User: The target is a DUF2521 family protein from Alkalicoccobacillus: MRGVVRMDVIKTLADKRREKRWNFERKLLQDITLKDIEHQYKQTFASSLSKQFIDSPMLVDPSLDIGIDAYLLGAGYSRFYQYGENEQQAKSRAEDELTDLSFDMFNLLMCWTESGEHYGDQLGIACDVYVDQLWQKGFQMGAKRYRMKLH

The starting design is a 64-residue minibinder: MTPRQRRIRRLLRRNLHKFQRYLYWAIALAAQGGGSDDDQADIAYYLRWAVFHWNQYRAVKALE

Structure prediction before any mutation:
């Protein structure tokens, strides 16, 4: 029966590249704690949502997941720092991806709020702020790592 | 393809990717030893979010 399943089969080049990216991302996540991301989430939405709503586990976990994505996106775009781009220039490259993450955050929150409420502008702004702040932290940490590699 | 179909396919790709990513992170950390309380907490976190994205993938798949 042995040898029928080769679980350690030859990896494709694409598989090796994906795992390299995931390993780099995991190391970047050692630079920010889950508590730091949770703090950013709670701070950003404190004026828009009730504390009971914000503290719900059904919102905290998915909000952290989106925050991690924003952080890793910023860290990935920090590679343009080594080509002389500042943070704002790099952020403009990521505009569509940031909009998608902010929309994901907005949709998450709308699933758990009453549909008749008219707080879209303030809530939408908070979603933008949340994603932008974590993107910026990721960019700064990624840029720091690239600077260390040059030295 | 309709806008709805494009959105569903994007959500499928995204949730499948994140499931695979979190699962890979959990396995990689466990392979390094994973014996500390901090390591165990991180492994549990990655597995919880892997399960979350798998459940989301299946829910979106049912809408296809």
């Amino acid at each position: 029966m042995r040898g029928v399943v080769r679980m350690d089969v030859i990896k494709t080049l694409a598989d090796k590249r994906r795992e390299k990216r995931w390993n780099f991302e995991r190391k970047l996540l050692q630079d920010i704690t889950l508590k730091d991301i949770e703090h950013q989430y709670k701070q950003t939405f404190a004026s828009s949502l009730s504390k009971q709503f914000i503290d719900s586990p059904m919102l905290v976990d998915p909000s952290l997941d989106i925050g991690i994505d924003a952080y890793l996106l910023g860290a990935g775009y920090s590679r343009f720092y080594q080509y002389g781009e500042n943070e704002q220039q790099a952020k403009s490259r990521a505009e569509d991806e940031l909009t998608d993450l902010s929309f994901d955050m907005f949709n998450l929150l709308m699933c758990w709020t009453e549909s008749g409420e008219h707080y879209g502008d303030q809530l939408g702004i908070a979603c933008d702020v949340y994603v932008d702040q974590l993107w910026q932290k990721g960019f700064q940490m990624g840029a720091k790592r690239y600077r260390m590699k040059l030295h | 393809m309709t806008p709805r179909q494009r959105r569903i396919r994007r959500l499928l790709r995204r949730n499948l990717h994140k499931f695979q990513r979190y699962l890979y992170w959990a396995i990689a950390l466990a392979a390094q030893g994973g014996g500390s309380d901090d390591d165990q907490a991180d492994i549990a976190y990655y597995l919880r979010w892997a399960v979350f994205h798998w459940n989301q993938y299946r829910a979106v798949k049912a809408l296809e």

Where does it sit?

Advisor: Its two helices lie on a mostly helical site. The first covers target W22 and R26 and reaches acidic D65 and D69; the second meets target L34 and the stretch from D61 to I68. Every structure and outcome here is computed, and none comes from an assay.

User: Binder K18 forms salt bridges with target D65 and D69, while binder R21 bridges target D69 and lies against W22. What does K18L+R21K do?

Advisor: It scores below the start, with no reliable pose. Removing a positive charge beside two aspartates may be the cost.

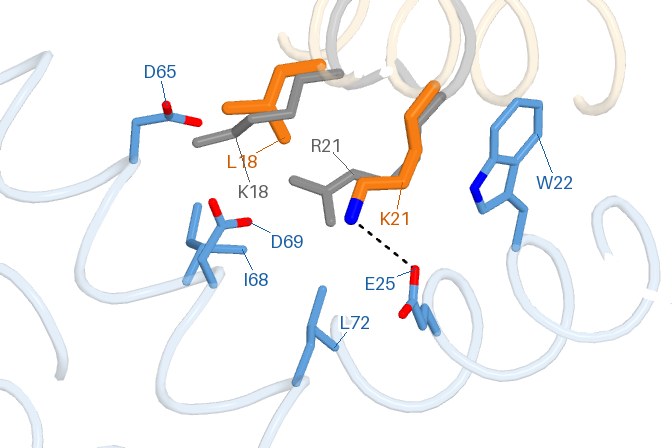
R21K and K18L near target W22, D65 and D69, with old side chains gray, new ones orange and target residues blue. The close-ups each come from a single predicted structure, whose polar contacts are dashed; the text goes by what most predictions agree on, which may be fewer bonds.

User: What about H17Y+A28T+D42N? H17 rests on target W22; the other two have no stable contact.

Advisor: Predicted affinity rises sharply, making this the best design so far. Y17 both packs against and hydrogen-bonds to target W22, while T28 and N42 graze target R26 and L34. The larger polar ring plausibly helps, though it isn't tested alone.

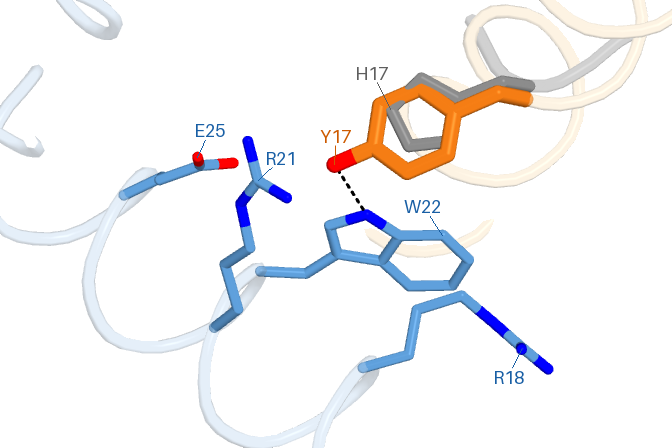
H17Y beside target R18, R21, W22 and E25.

User: On that design, Y17, Q20 and Y24 all touch target W22, and R48 pairs with target D61. How does Y17G+Q20Y+Y24D+R48L fare?

Advisor: It scores far below. The binder shifts, and none of the new residues holds a contact, suggesting too many anchors are gone at once.

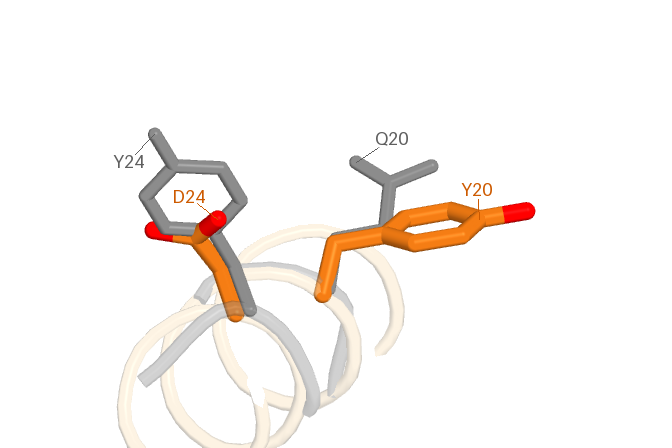
Y24D and Q20Y, with the old binder overlaid on the new pose and no target residue near enough to draw.

User: And R21E+Y22K+L29K+Q32R? Binder R21 bridges target D69, Y22 hydrogen-bonds to target D65, L29 grazes target R26, and Q32 hydrogen-bonds to it.

Advisor: Predicted affinity falls steeply, and no dependable pose emerges. Repulsion is a reasonable guess, with glutamate introduced near target D69 and positive charges near target R26.

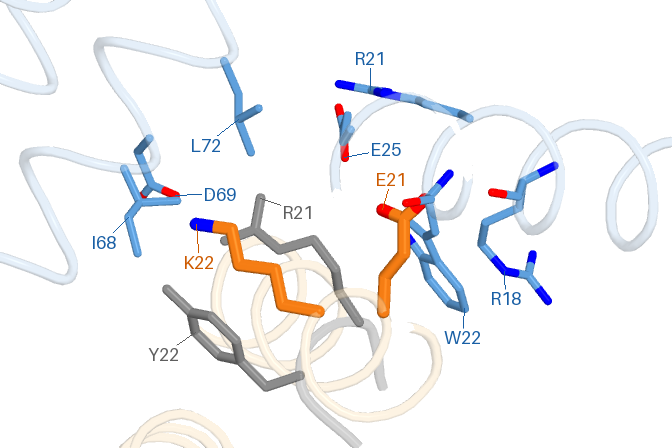
R21E and Y22K overlaid on the earlier pose, near target W22, E25 and D69.

User: R14E+Y24D+Q32R+Y45L? R14 bridges target D69 and D104, Y24 covers target E19, W22 and N23, Q32 bonds to target R26, and Y45 lies on target L34 and L64.

Advisor: It scores about level and isn't kept. E14 pairs with target R21 and D24 with target R26, while R32 and L45 make only glancing contacts. The new salt bridges may offset the losses.

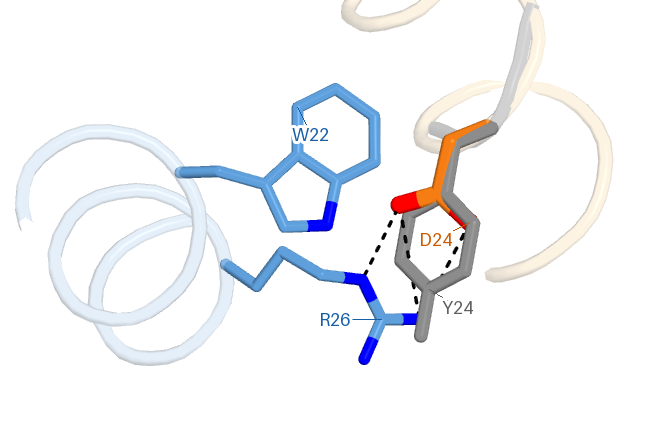
Y24D by target W22 and R26, with the old binder overlaid on the new pose.

User: Y17F+K18R+Y45D alters Y17 on target W22, K18 on target D65 and D69, and Y45 on target L34 and L64. What happens?

Advisor: Predicted affinity drops a long way. R18 keeps both salt bridges, but F17 cannot hydrogen-bond, and D45 loses target L64. The missing hydroxyl or the charge beside leucine could be responsible.

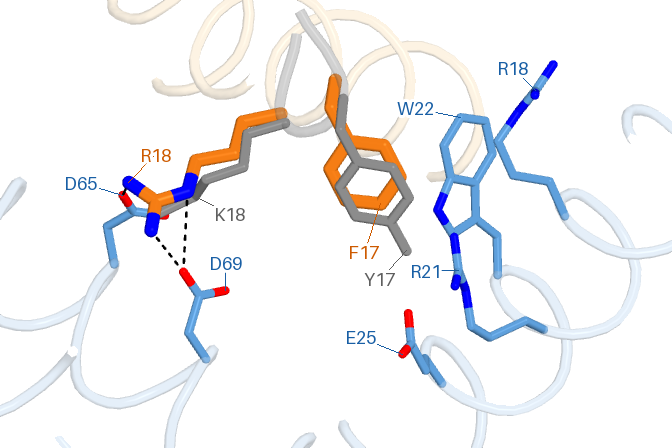
Y17F and K18R near target R18, R21, W22, D65 and D69.

User: R10 pairs with target D100, Y24 spans target E19, W22 and N23, and N42 brushes target L34. What of R10E+Y24W+N42F?

Advisor: This scores below the best design so far. W24 preserves the tyrosine's contacts and F42 packs on target T33 and L34, but E10 loses the salt bridge and binder W49 loses packing. Those losses may outweigh the gain.

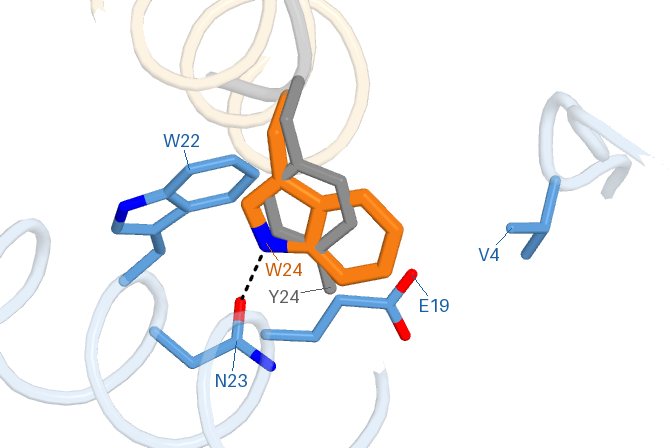
Y24W beside target E19, W22 and N23.

User: Take R21D+R48K, where the binder's arginines pair with target D69 and D61, respectively.

Advisor: Predicted affinity falls heavily. The binder adopts another pose with neither salt bridge. Aspartate at 21 probably suits the acidic patch poorly.

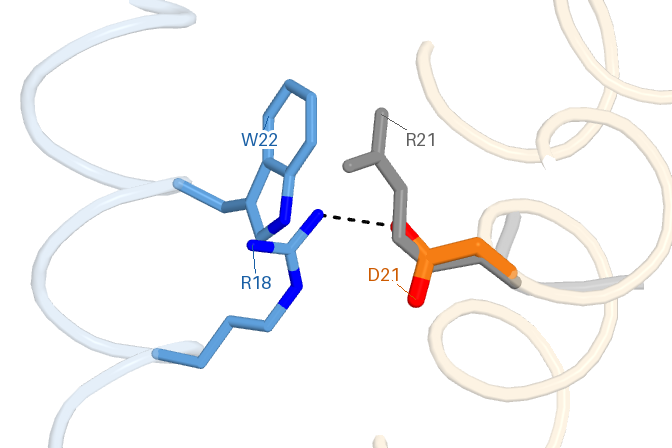
R21D near target R18 and W22, with the old binder overlaid on the new pose.

User: R14E+Y24P+L29I? R14 bridges target D69 and D104, Y24 covers target W22 and its neighbors, and binder L29 skims target R26.

Advisor: It scores well below. The pose moves, the new residues make almost no contact, and binder W25 leaves target W22. Since R14E appears in a level-scoring variant, the likelier culprit is proline disrupting the helix.

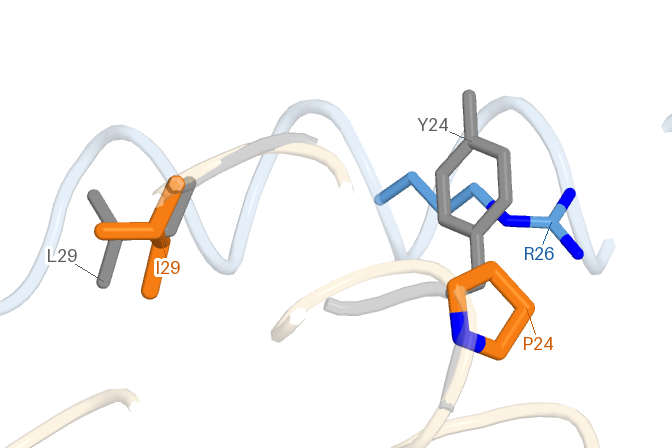
Y24P and L29I near target R26, with the old binder overlaid on the new pose.

User: R10T+K18H+R21K+R48T replaces binder residues paired with target D100, D65, D69 and D61. How does it compare?

Advisor: Predicted affinity is much lower. K21 still bridges target D69, but H18 trades its salt bridges for a hydrogen bond, and both threonines lose theirs. The acidic surface seems to need more positive charge.

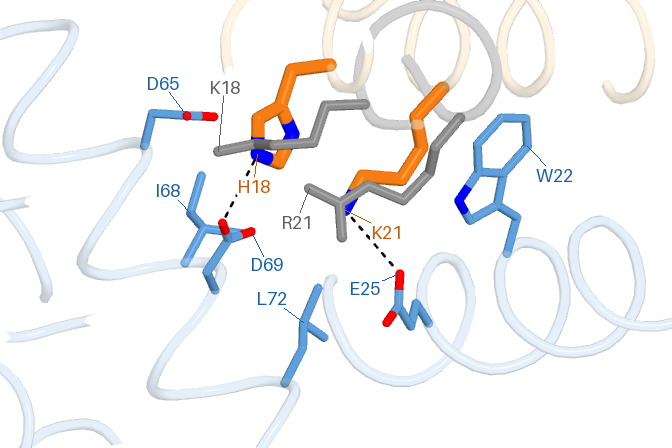
R21K and K18H near target W22, E25, D65 and D69.

User: And R14D+Y22R? R14 bridges target D69 and D104; Y22 packs against and bonds to target D65.

Advisor: It scores far below. D14 has no stable partner, and R22 takes over target D65 and D69 while binder K18 loses both. The arginine may simply compete with the lysine.

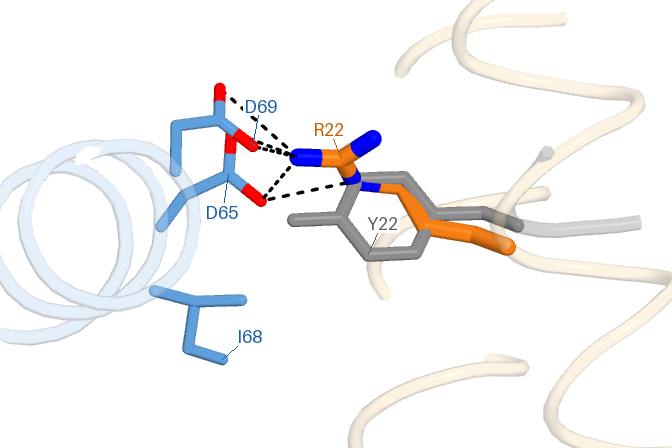
Y22R beside target D65, I68 and D69.

User: What does Y24W+Y45L do, with Y24 on target E19, W22 and N23, and Y45 on target L34 and L64?

Advisor: Predicted affinity falls. W24 again keeps the old contacts, whereas L45 hardly reaches the target. Lost packing could matter, but Y45L also occurs in a level-scoring variant, so the cause is uncertain.

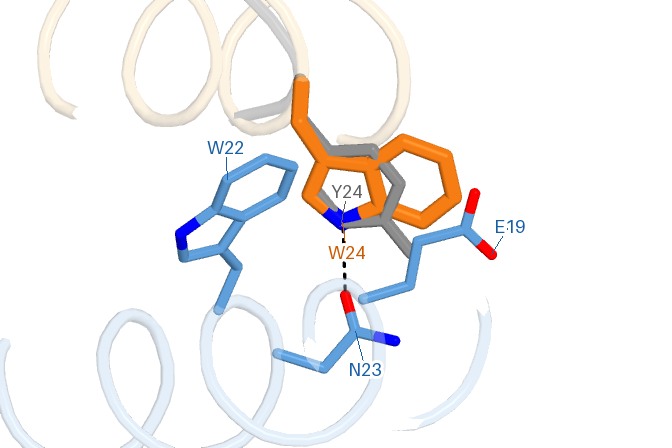
Y24W against target E19, W22 and N23.

User: L12V+R14D+W25F+Q32E? L12 has no stable contact, R14 bridges target D69 and D104, W25 nestles among target W22, E25, R26, L29 and L72, and Q32 bonds to target R26.

Advisor: Predicted affinity is essentially unchanged, and the variant is set aside. V12 and D14 have no partners. F25 retains most packing but loses target L72 and a backbone hydrogen bond to target W22. A salt bridge from E32 to target R26 may compensate.

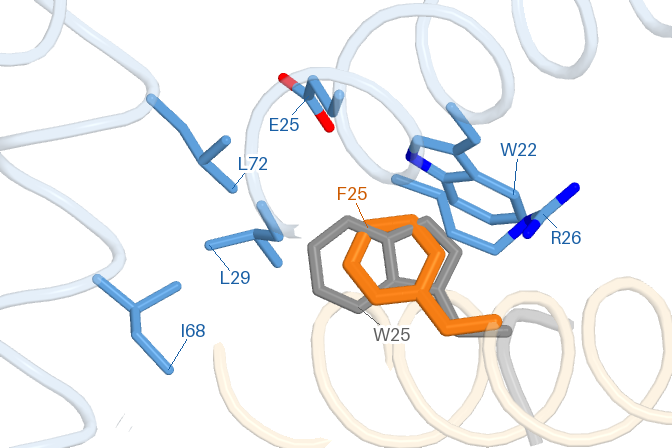
W25F among target W22, E25, R26, L29 and L72.

User: How about Q20E+Q32E? Q20 lies on target W22, and Q32 bonds to target R26.

Advisor: It scores above, becoming the best design so far. E20 stays on target W22, and E32 forms the salt bridge with target R26. Matching that charge likely helps, though E20 may contribute.

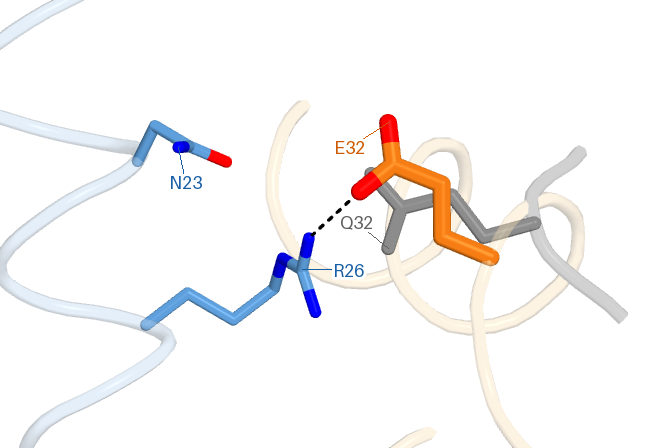
Q32E near target N23 and R26.

User: From there, N15S+W49I+H53F+E64Q? N15 and E64 lack stable contacts, W49 touches target D61, P62 and D65, and H53 grazes target D65.

Advisor: Predicted affinity rises, and all four mutations carry forward. I49 packs on target D61 and L64, and F53 on target D65, which binder R21 now also bridges. S15 and Q64 stay clear. The smaller residue at 49 may let the helices settle more snugly.

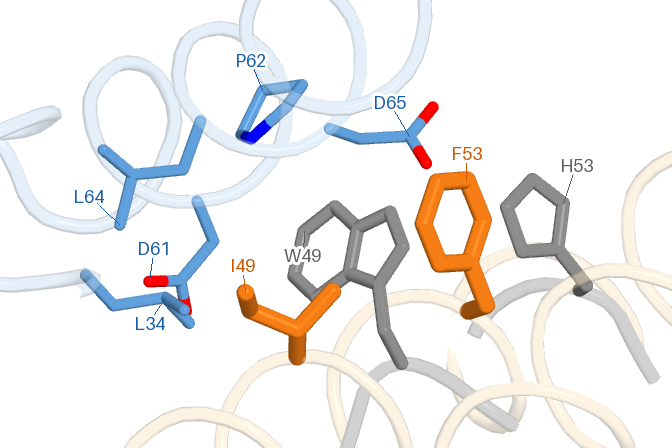
W49I and H53F near target D61, P62, L64 and D65.

User: And R21Y+L29M+Y45F+F52Y? Binder R21 bridges target D65 and D69, L29 packs on target R26, Y45 bonds to target E38, and F52 covers target D61 and P62.

Advisor: It scores far below. Y21 forfeits both salt bridges, F45 keeps packing but loses the hydrogen bond, and M29 and Y52 touch less. The lost polar contacts probably matter.

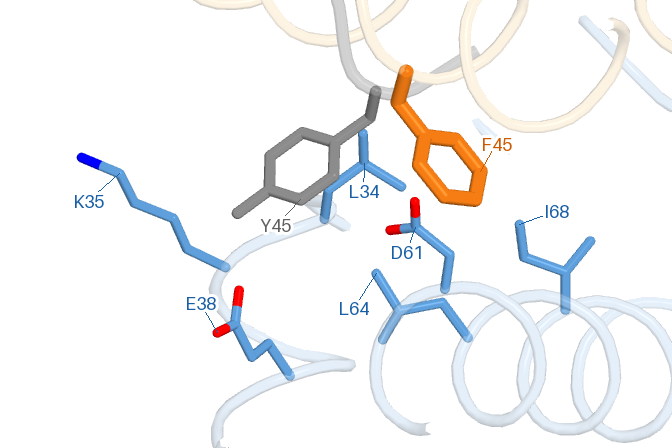
Y45F among target L34, E38, L64 and I68.

User: Which design is best overall?

Advisor: The one combining H17Y+A28T+D42N, Q20E+Q32E and N15S+W49I+H53F+E64Q scores far above the start: MTPRQRRIRRLLRRSLYKFERYLYWAITLAAEGGGSDDDQANIAYYLRIAVFFWNQYRAVKALQ

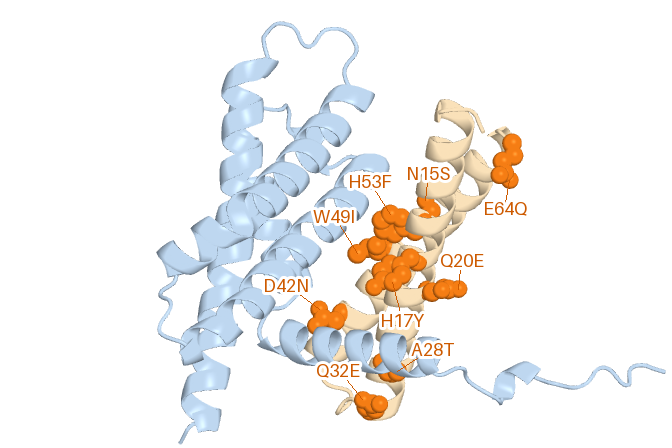
The final complex, with the target pale blue, the binder pale orange and changed side chains as orange spheres.

User: What does this target want from a binder?

Advisor: The predictions favor positive binder residues K18, R21 and R48 facing target D65, D69 and D61. Every variant altering one scores lower, although none changes it alone. Binder R14 appears more dispensable.

They also favor aromatic Y17, Y24 and W25 around target W22, with acidic E32 opposite target R26. On the second helix, Y45 offers a ring to target L34 and L64 and a hydroxyl to target E38, while hydrophobic I49, F52 and F53 cover target D61 through D65.

The changes to avoid, by these predictions, are acids at binder position 21, positive charge at 22 beside K18, proline within the first helix, and stripping away several contacts around target W22 at once.